# Side-chain replacements in a nanobody against a PIN domain protein

The target was a PIN domain-containing protein from the Patescibacteria group.

Target sequence: MRIFVDSDVVVSSFLSQLGAAHFLLSITSIQIFISSLSKKGLETVIKRLGIGSDMLTTLIKNNLEVAILSESLSEIKESFKQYVLDENDAHILAGAKAAKANFLITYNVKDFKIEKIKQDLGILALTPGNFLQYLRSIE

Starting nanobody (VHH), numbered sequentially along the chain: QLQLVESGGGLVQAGGSMRLSCAASGSFTNYVDGWHRQAPGKQRELVAAIHTGNADYDDSVKGRFTISRDNTKNTVYLQMNSLKVEDTAVYYCARISLNPVIAGEYWGQGTQVTVSS

Predicted structure:
């Protein structure tokens, strides 16, 4: 099972060790991805917030895989803008596809055209909490 | 364009309470909100941060301060209880973009909080 996590999930996991996002990112039986572009953005946010710079490095070393985005931003927007309300979010779908993800995990489900993503890409967009409920339902 | 406007600062006695507000204007879809403070002669430090209902606090304010967000008003709050003289500082709200395509970090002008003994 392969999941792609939006940067909001990663930051949320740093802000709360008791929340769904933190628990999700600790699961070792699933492959969890971010994109190379998301990684750069997360590094900036962590630096500006002053939260432990080692938290992201440790998470990537132990729990996250990085899917490389090699296309230009304009190519990504052209290919994926149809799946999002704001074309500046198109890179999230590009990352999920590059990771060959079954799921996109985000708190901002409303920012995505969920039915079109499911129909065209076979990717299910869920919140961290709803994804954990799904995992319980199949055990 | 995103603009942040703080309000609610002022003079308060030690042991008192105060609520700071940070009203945001403009459109921005994915960001982390925070309150920072700068005491005289000290560097600016993070007080609290919030994203999607998850919050973290500097140890010096844990249990006394609460950060919250009202998405319908696009407003972030800092509730400060049991105030101490050492909480005296200029308080700044900040928003930092999580979207690497939209580089941005936004700060308010700051509001003075003075705690008298």
């Amino acid at each position: 099972m392969r999941i792609f996590v939006d940067s909001d999930v990663v930051v949320s996991s740093f802000l709360s060790q008791l929340g769904a996002a933190h628990f999700l990112l600790s699961i070792t039986s699933i492959q969890i991805f971010i994109s190379s572009l998301s990684k750069k953005g997360l590094e900036t946010v962590i630096k500006r917030l002053g939260i432990g710079s080692d938290m992201l490095t440790t998470l990537i070393k132990n729990n996250l895989e990085v899917a490389i985005l090699s296309e230009s931003l304009s190519e990504i927007k052209e290919s994926f803008k149809q799946y999002v309300l704001d074309e500046n979010d198109a890179h999230i779908l590009a990352g999920a596809k590059a990771a060959k993800a079954n799921f996109l995990i985000t708190y901002n489900v409303k920012d995505f055209k969920i039915e079109k993503i499911k129909q065209d890409l076979g990717i299910l967009a869920l919140t961290p909490g709803n994804f954990l409920q799904y995992l319980r339902s199949i055990e | 364009q995103l603009q942040l406007v703080e309000s609610g600062g002022g003079l308060v006695q030690a042991g008192g309470s105060m609520r700071l507000s940070c009203a945001a204007s403009g459109s921005f879809t994915n960001y982390v909100d925070g309150w920072h403070r700068q005491a005289p002669g000290k560097q600016r430090e993070l007080v609290a941060a919030i994203h999607t209902g998850n919050a973290d606090y500097d140890d010096s304010v844990k249990g006394r301060f609460t950060i919250s967000r009202d998405n319908t008003k696009n407003t972030v709050y800092l509730q400060m209880n049991s105030l101490k003289v050492e909480d005296t500082a200029v308080y700044y709200c900040a928003r930092i973009s999580l979207n690497p395509v939209i580089a941005g970090e936004y700060w308010g002008q700051g509001t003075q909080v003075t705690v008298s003994s």

All structures and changes in binding described here were predicted by computation, and none was measured.

## 1. H51T

H51, in the nanobody's CDR2, rested against target D8. With threonine there, the mutant came out far ahead of the starting design in the prediction and became the current lead.

T51 lay against target V11 and L15 and hydrogen-bonded to S12, while binder N54 gained packing and a backbone hydrogen bond with that serine. Threonine probably suited the spot because it offered both a methyl group for the nonpolar residues and a hydroxyl for the serine.

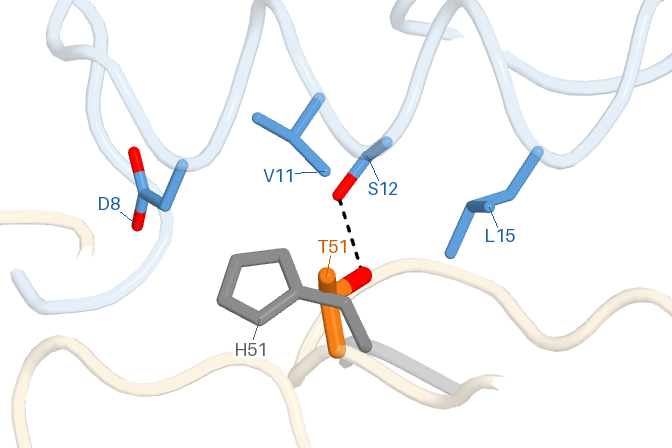
H51T, with the old side chain in gray, the new one in orange, and target D8, V11, S12 and L15 in blue. Here and below, any dashes link polar atoms that lie close in one sampled model; only those that persist from model to model count as bonds in the text.

## 2. T29S

In CDR1, T29 only grazed target D111. The serine mutant finished about level with the current lead and was not kept.

S29 formed a hydrogen bond to D111, which may have been worth little more than the bonds to water it replaced.

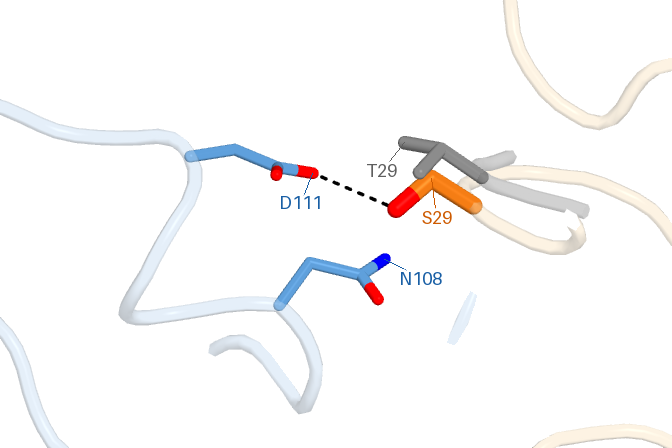
T29S beside target N108 and D111.

## 3. N99R

N99 in CDR3 hydrogen-bonded to target D89, H91 and the backbone of N88. Arginine put the design far behind in the prediction.

R99 made salt bridges with target D86 and D89 and touched N88, but the original hydrogen bonds were gone, and binder V101 shifted from target H91 to L73. Complementary charge apparently could not make up for the close fit of a short amide.

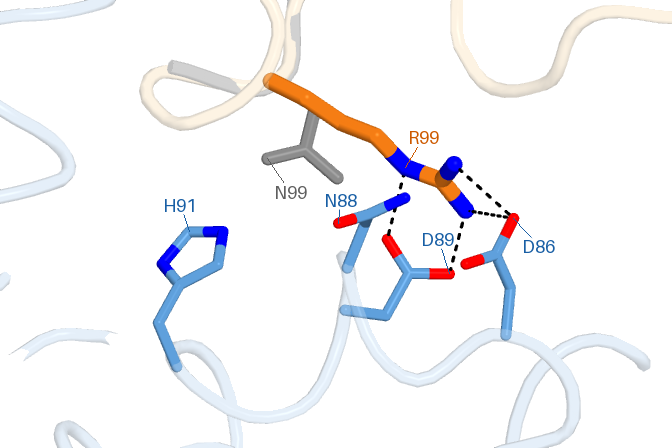
N99R among target D86, N88, D89 and H91.

## 4. A49M/L98K

A49 in CDR2 touched target L15, and L98 in CDR3 nestled against target D8, V11 and V45. This mutant fell far behind the current lead.

M49 spread over target V11, S12 and L15, while binder T51 lost its V11 contact and S12 hydrogen bond. K98 left the leucine's site and merely brushed target N108. Either crowding by methionine or a charge at a largely nonpolar site could have been responsible.

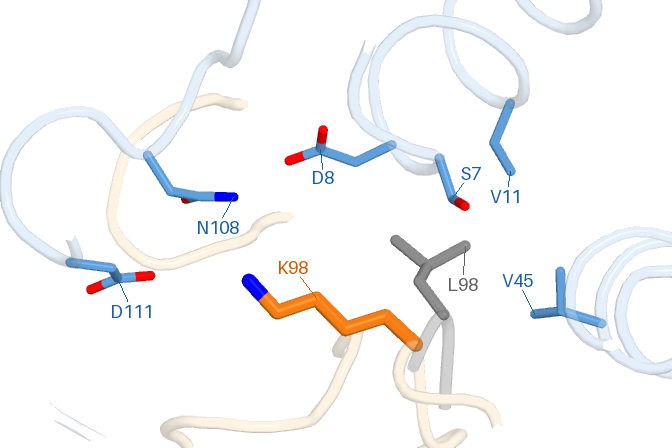
L98K with target S7, D8, V11, V45, N108 and D111.

## 5. N30H/P100R

N30 in CDR1 hydrogen-bonded to target D89 and N108, and P100 in CDR3 sat against target L37 and H91. The prediction placed the pair of replacements behind.

H30 bonded to target D6, D89 and D111 and reached F112. R100 traded the proline's contacts for target N88, and binder N99's hydrogen bonds rearranged. Disturbing CDR3 may have outweighed the added CDR1 contacts, though neither replacement was tested alone.

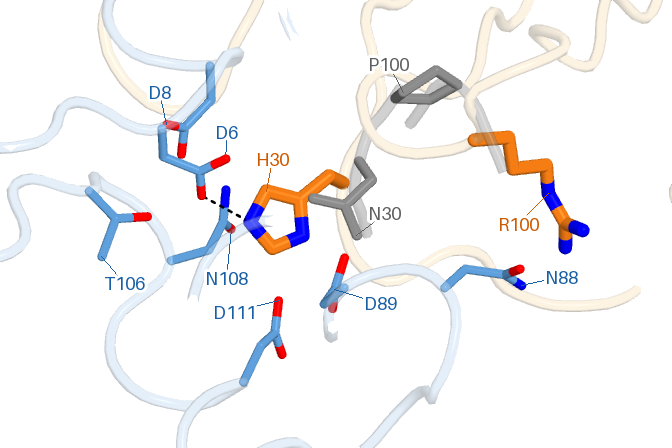
N30H/P100R with target residues including D6, N88, D89, N108 and D111.

## 6. V32I/A49D

V32 in CDR1 and A49 in CDR2 contacted target L49 and L15, respectively. The double mutant came out behind by a wide margin.

I32 still met target L49, but D49 found no stable partner, and binder T51 and N54 lost hydrogen bonds to target S12. Both mutants that enlarged binder position 49 disrupted T51, suggesting that this position needed to stay small.

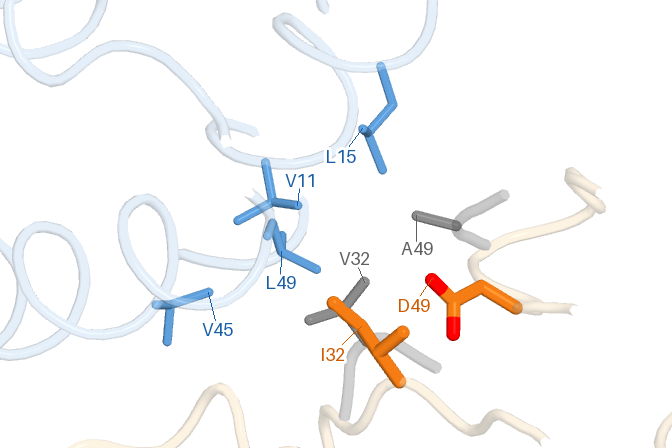
V32I/A49D near target V11, L15, V45 and L49.

## 7. T29S/N54D

Binder T29 skimmed target D111, while N54 in CDR2 lay against target S12 and S16 and bonded to the S12 backbone. Together the replacements came out ahead in the prediction, and both joined H51T in the current lead.

S29 hardly touched D111, and D54 kept the packing on both serines without the backbone bond. Since T29S alone had been neutral, aspartate was the likelier contributor, but the contacts did not explain the gain.

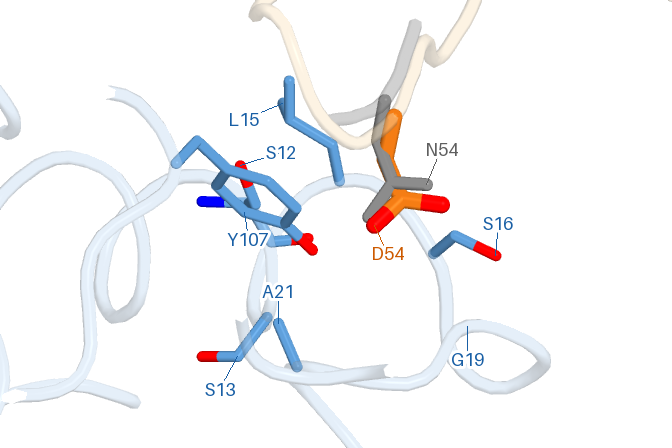
N54D with nearby target residues, including S12, L15 and S16.

## 8. N99T/P100Q

In CDR3, N99 hydrogen-bonded to target N88, D89 and H91, and P100 leaned on target L37 and H91. Replacing both left the mutant behind the current lead.

T99 touched D89 and made a backbone hydrogen bond with H91, while Q100 moved to N88. Binder L98 lost target V11, and binder V101 and I102 lost N88. Such scattered losses suggested that the asparagine and the rigid proline had helped shape the whole loop.

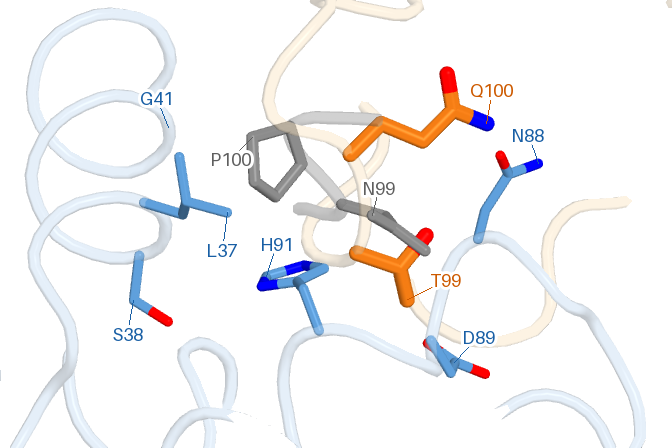
N99T/P100Q with target L37, S38, G41, N88, D89 and H91.

## 9. D54N/A55T

Binder D54 rested on target S12 and S16, and its CDR2 neighbor A55 made only glancing contact with target L15 and S16. This mutant landed behind in the prediction.

N54 recovered its bond to the S12 backbone, and T55 remained peripheral. The result fitted a preference for aspartate at 54, although a cost from threonine could not be excluded.

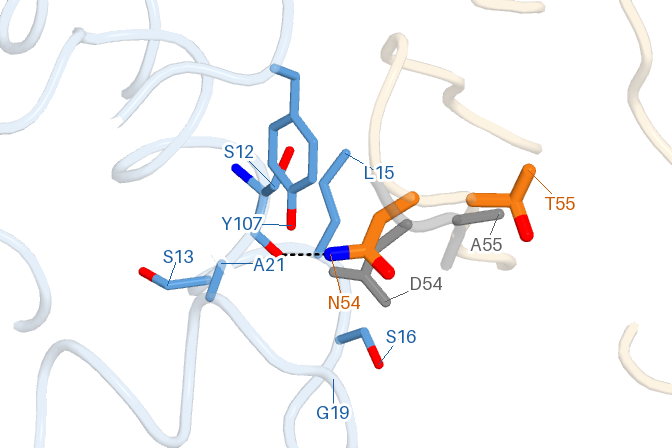
D54N/A55T alongside target residues including S12, L15 and S16.

## 10. I50L/D54E

Also in CDR2, I50 scarcely reached target L15, while D54 contacted target S12 and S16. These conservative replacements came out behind the current lead.

L50 and E54 kept the same partners, so the contacts offered no explanation. Glutamate's extra length or leucine's different branching might have strained the loop.

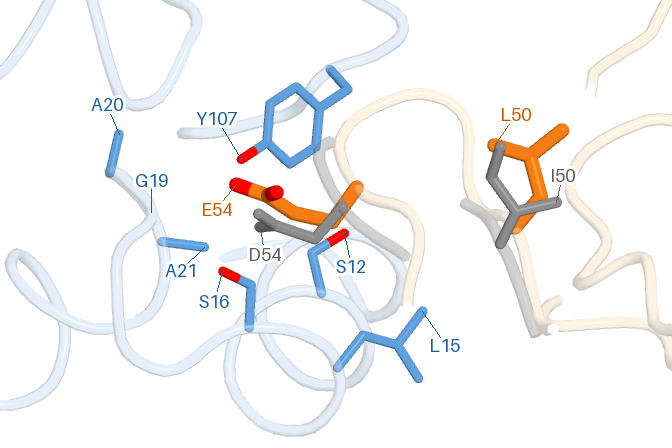
I50L/D54E near target residues including S12, L15, S16 and Y107.

## 11. T51H

Binder T51 touched target V11 and L15 and hydrogen-bonded to S12. Restoring histidine set the design behind in the prediction.

H51 returned to target D8, and binder D54 lost its packing against S12. This single reversal supported the idea that a small hydroxyl-bearing residue fitted here better than a ring.

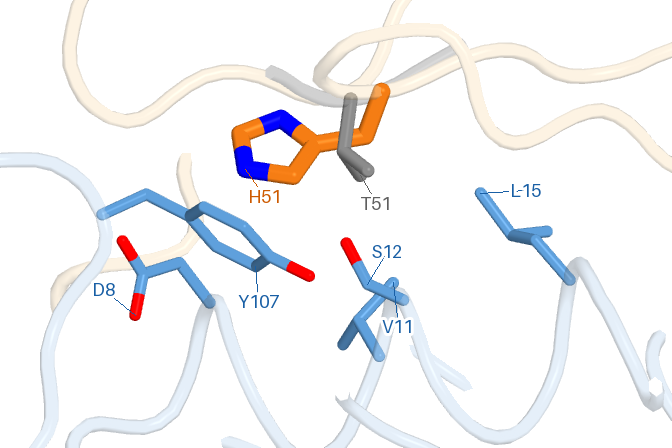
T51H with target D8, V11, S12, L15 and Y107.

## 12. N30S/V101P

N30 in CDR1 bonded to target N108, and V101 in CDR3 lay against target N88 and H91. The mutant ended up behind the current lead.

S30 only brushed target D8 and N108, and P101 turned to target L73. New contacts elsewhere, including a bond from binder S29 to target D89, seemingly did not compensate. The cost could have come from either replacement.

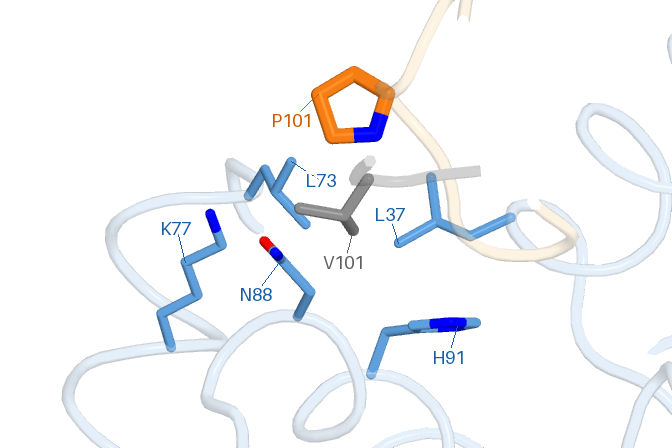
V101P with target L37, L73, K77, N88 and H91.

## 13. S29T/D56L

Binder S29 had marginal contact with target D111, and D56 in CDR2 sat on target L15. In the prediction, this combination came out behind.

Neither T29 nor L56 found a new partner. Position 29 had mattered little on its own, which pointed tentatively to leucine: extra hydrophobicity beside L15 was apparently not enough.

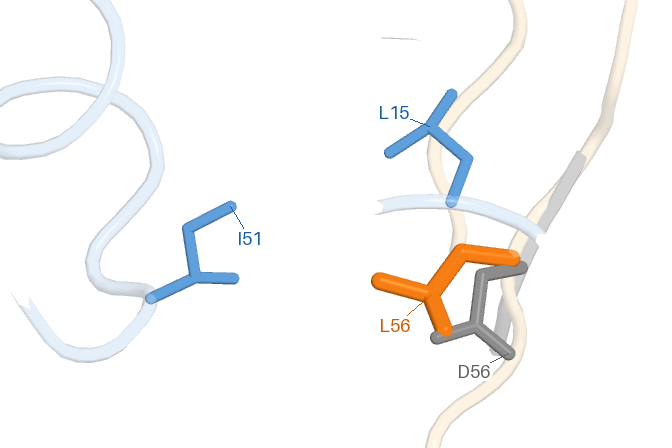
D56L beside target L15 and I51.

## 14. D56Y/A103P

Binder D56 contacted target L15, whereas A103 in CDR3 had no lasting contact with the target. The mutant came out ahead, and both replacements were carried into the current lead.

Y56 spanned target L15 and I51, and the binder's framework residue L46 gained contact with target L49 and I51. The aromatic ring plausibly covered more of this nonpolar patch than aspartate or leucine could. P103 made no stable contact but might have stiffened CDR3, so the credit could not be divided.

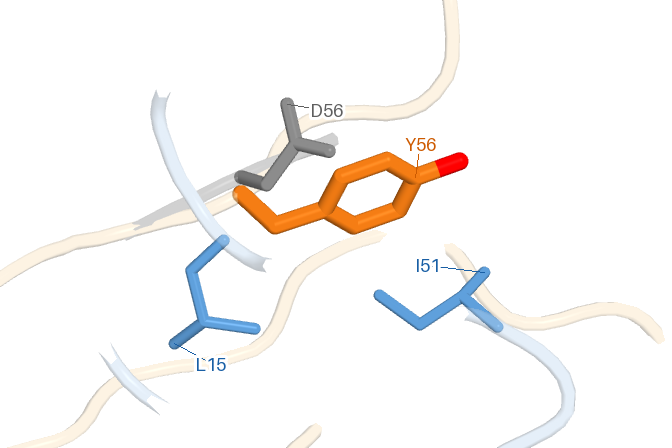
D56Y beside target L15 and I51.

## 15. Y56V/L98I

Binder Y56 covered target L15 and I51, and binder L98 fitted against target D8, V11 and V45. The prediction put this mutant far behind the current lead.

V56 kept only L15, I98 lost V11, and binder L46 parted from target L49 and I51, although binder D54 gained a bond to target S12. Both replacements thinned the nonpolar packing, which probably explained the drop.

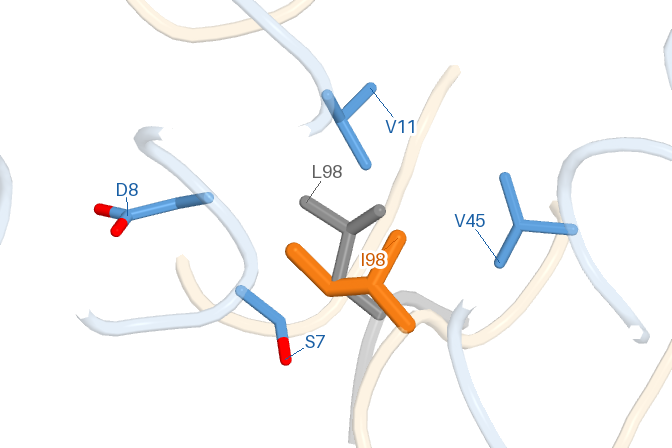
L98I with target S7, D8, V11 and V45.

## The final design and what the predictions favored

The best design was mutant 14, carrying T29S/H51T/N54D/D56Y/A103P. It came out far ahead of the starting nanobody, with a confidently predicted interface.

Final sequence: QLQLVESGGGLVQAGGSMRLSCAASGSFSNYVDGWHRQAPGKQRELVAAITTGDAYYDDSVKGRFTISRDNTKNTVYLQMNSLKVEDTAVYYCARISLNPVIPGEYWGQGTQVTVSS

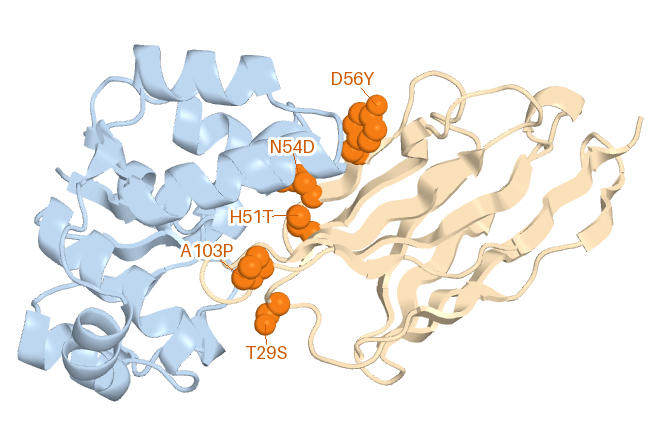
The final complex, with the target in pale blue, the binder in pale orange and side chains that differ from the start as orange spheres.

The predictions favored broad coverage of the target's nonpolar surface at V11, L15, V45, L49 and I51. Binder V32, L46, Y56, I96 and L98 supplied it, with reach and shape apparently mattering at 56 and 98. Around target S12, the preferred binder combination was a small alanine at 49, threonine at 51 and, less certainly, aspartate at 54.

In CDR3, the predictions favored a short amide at 99 for hydrogen bonds to target N88, D89 and H91, followed by proline and valine to pack against H91. Binder E105 formed a salt bridge with target R48, but its importance was never tested.

The replacements to avoid were histidine at binder position 51 and arginine at 99. Judging from paired replacements only, the same went for bulk or charge at 49, aliphatic residues at 56, lysine or isoleucine at 98, and changes to P100 or V101. Added hydrogen bonds or salt bridges did not improve predicted binding when the existing fit was lost along the way.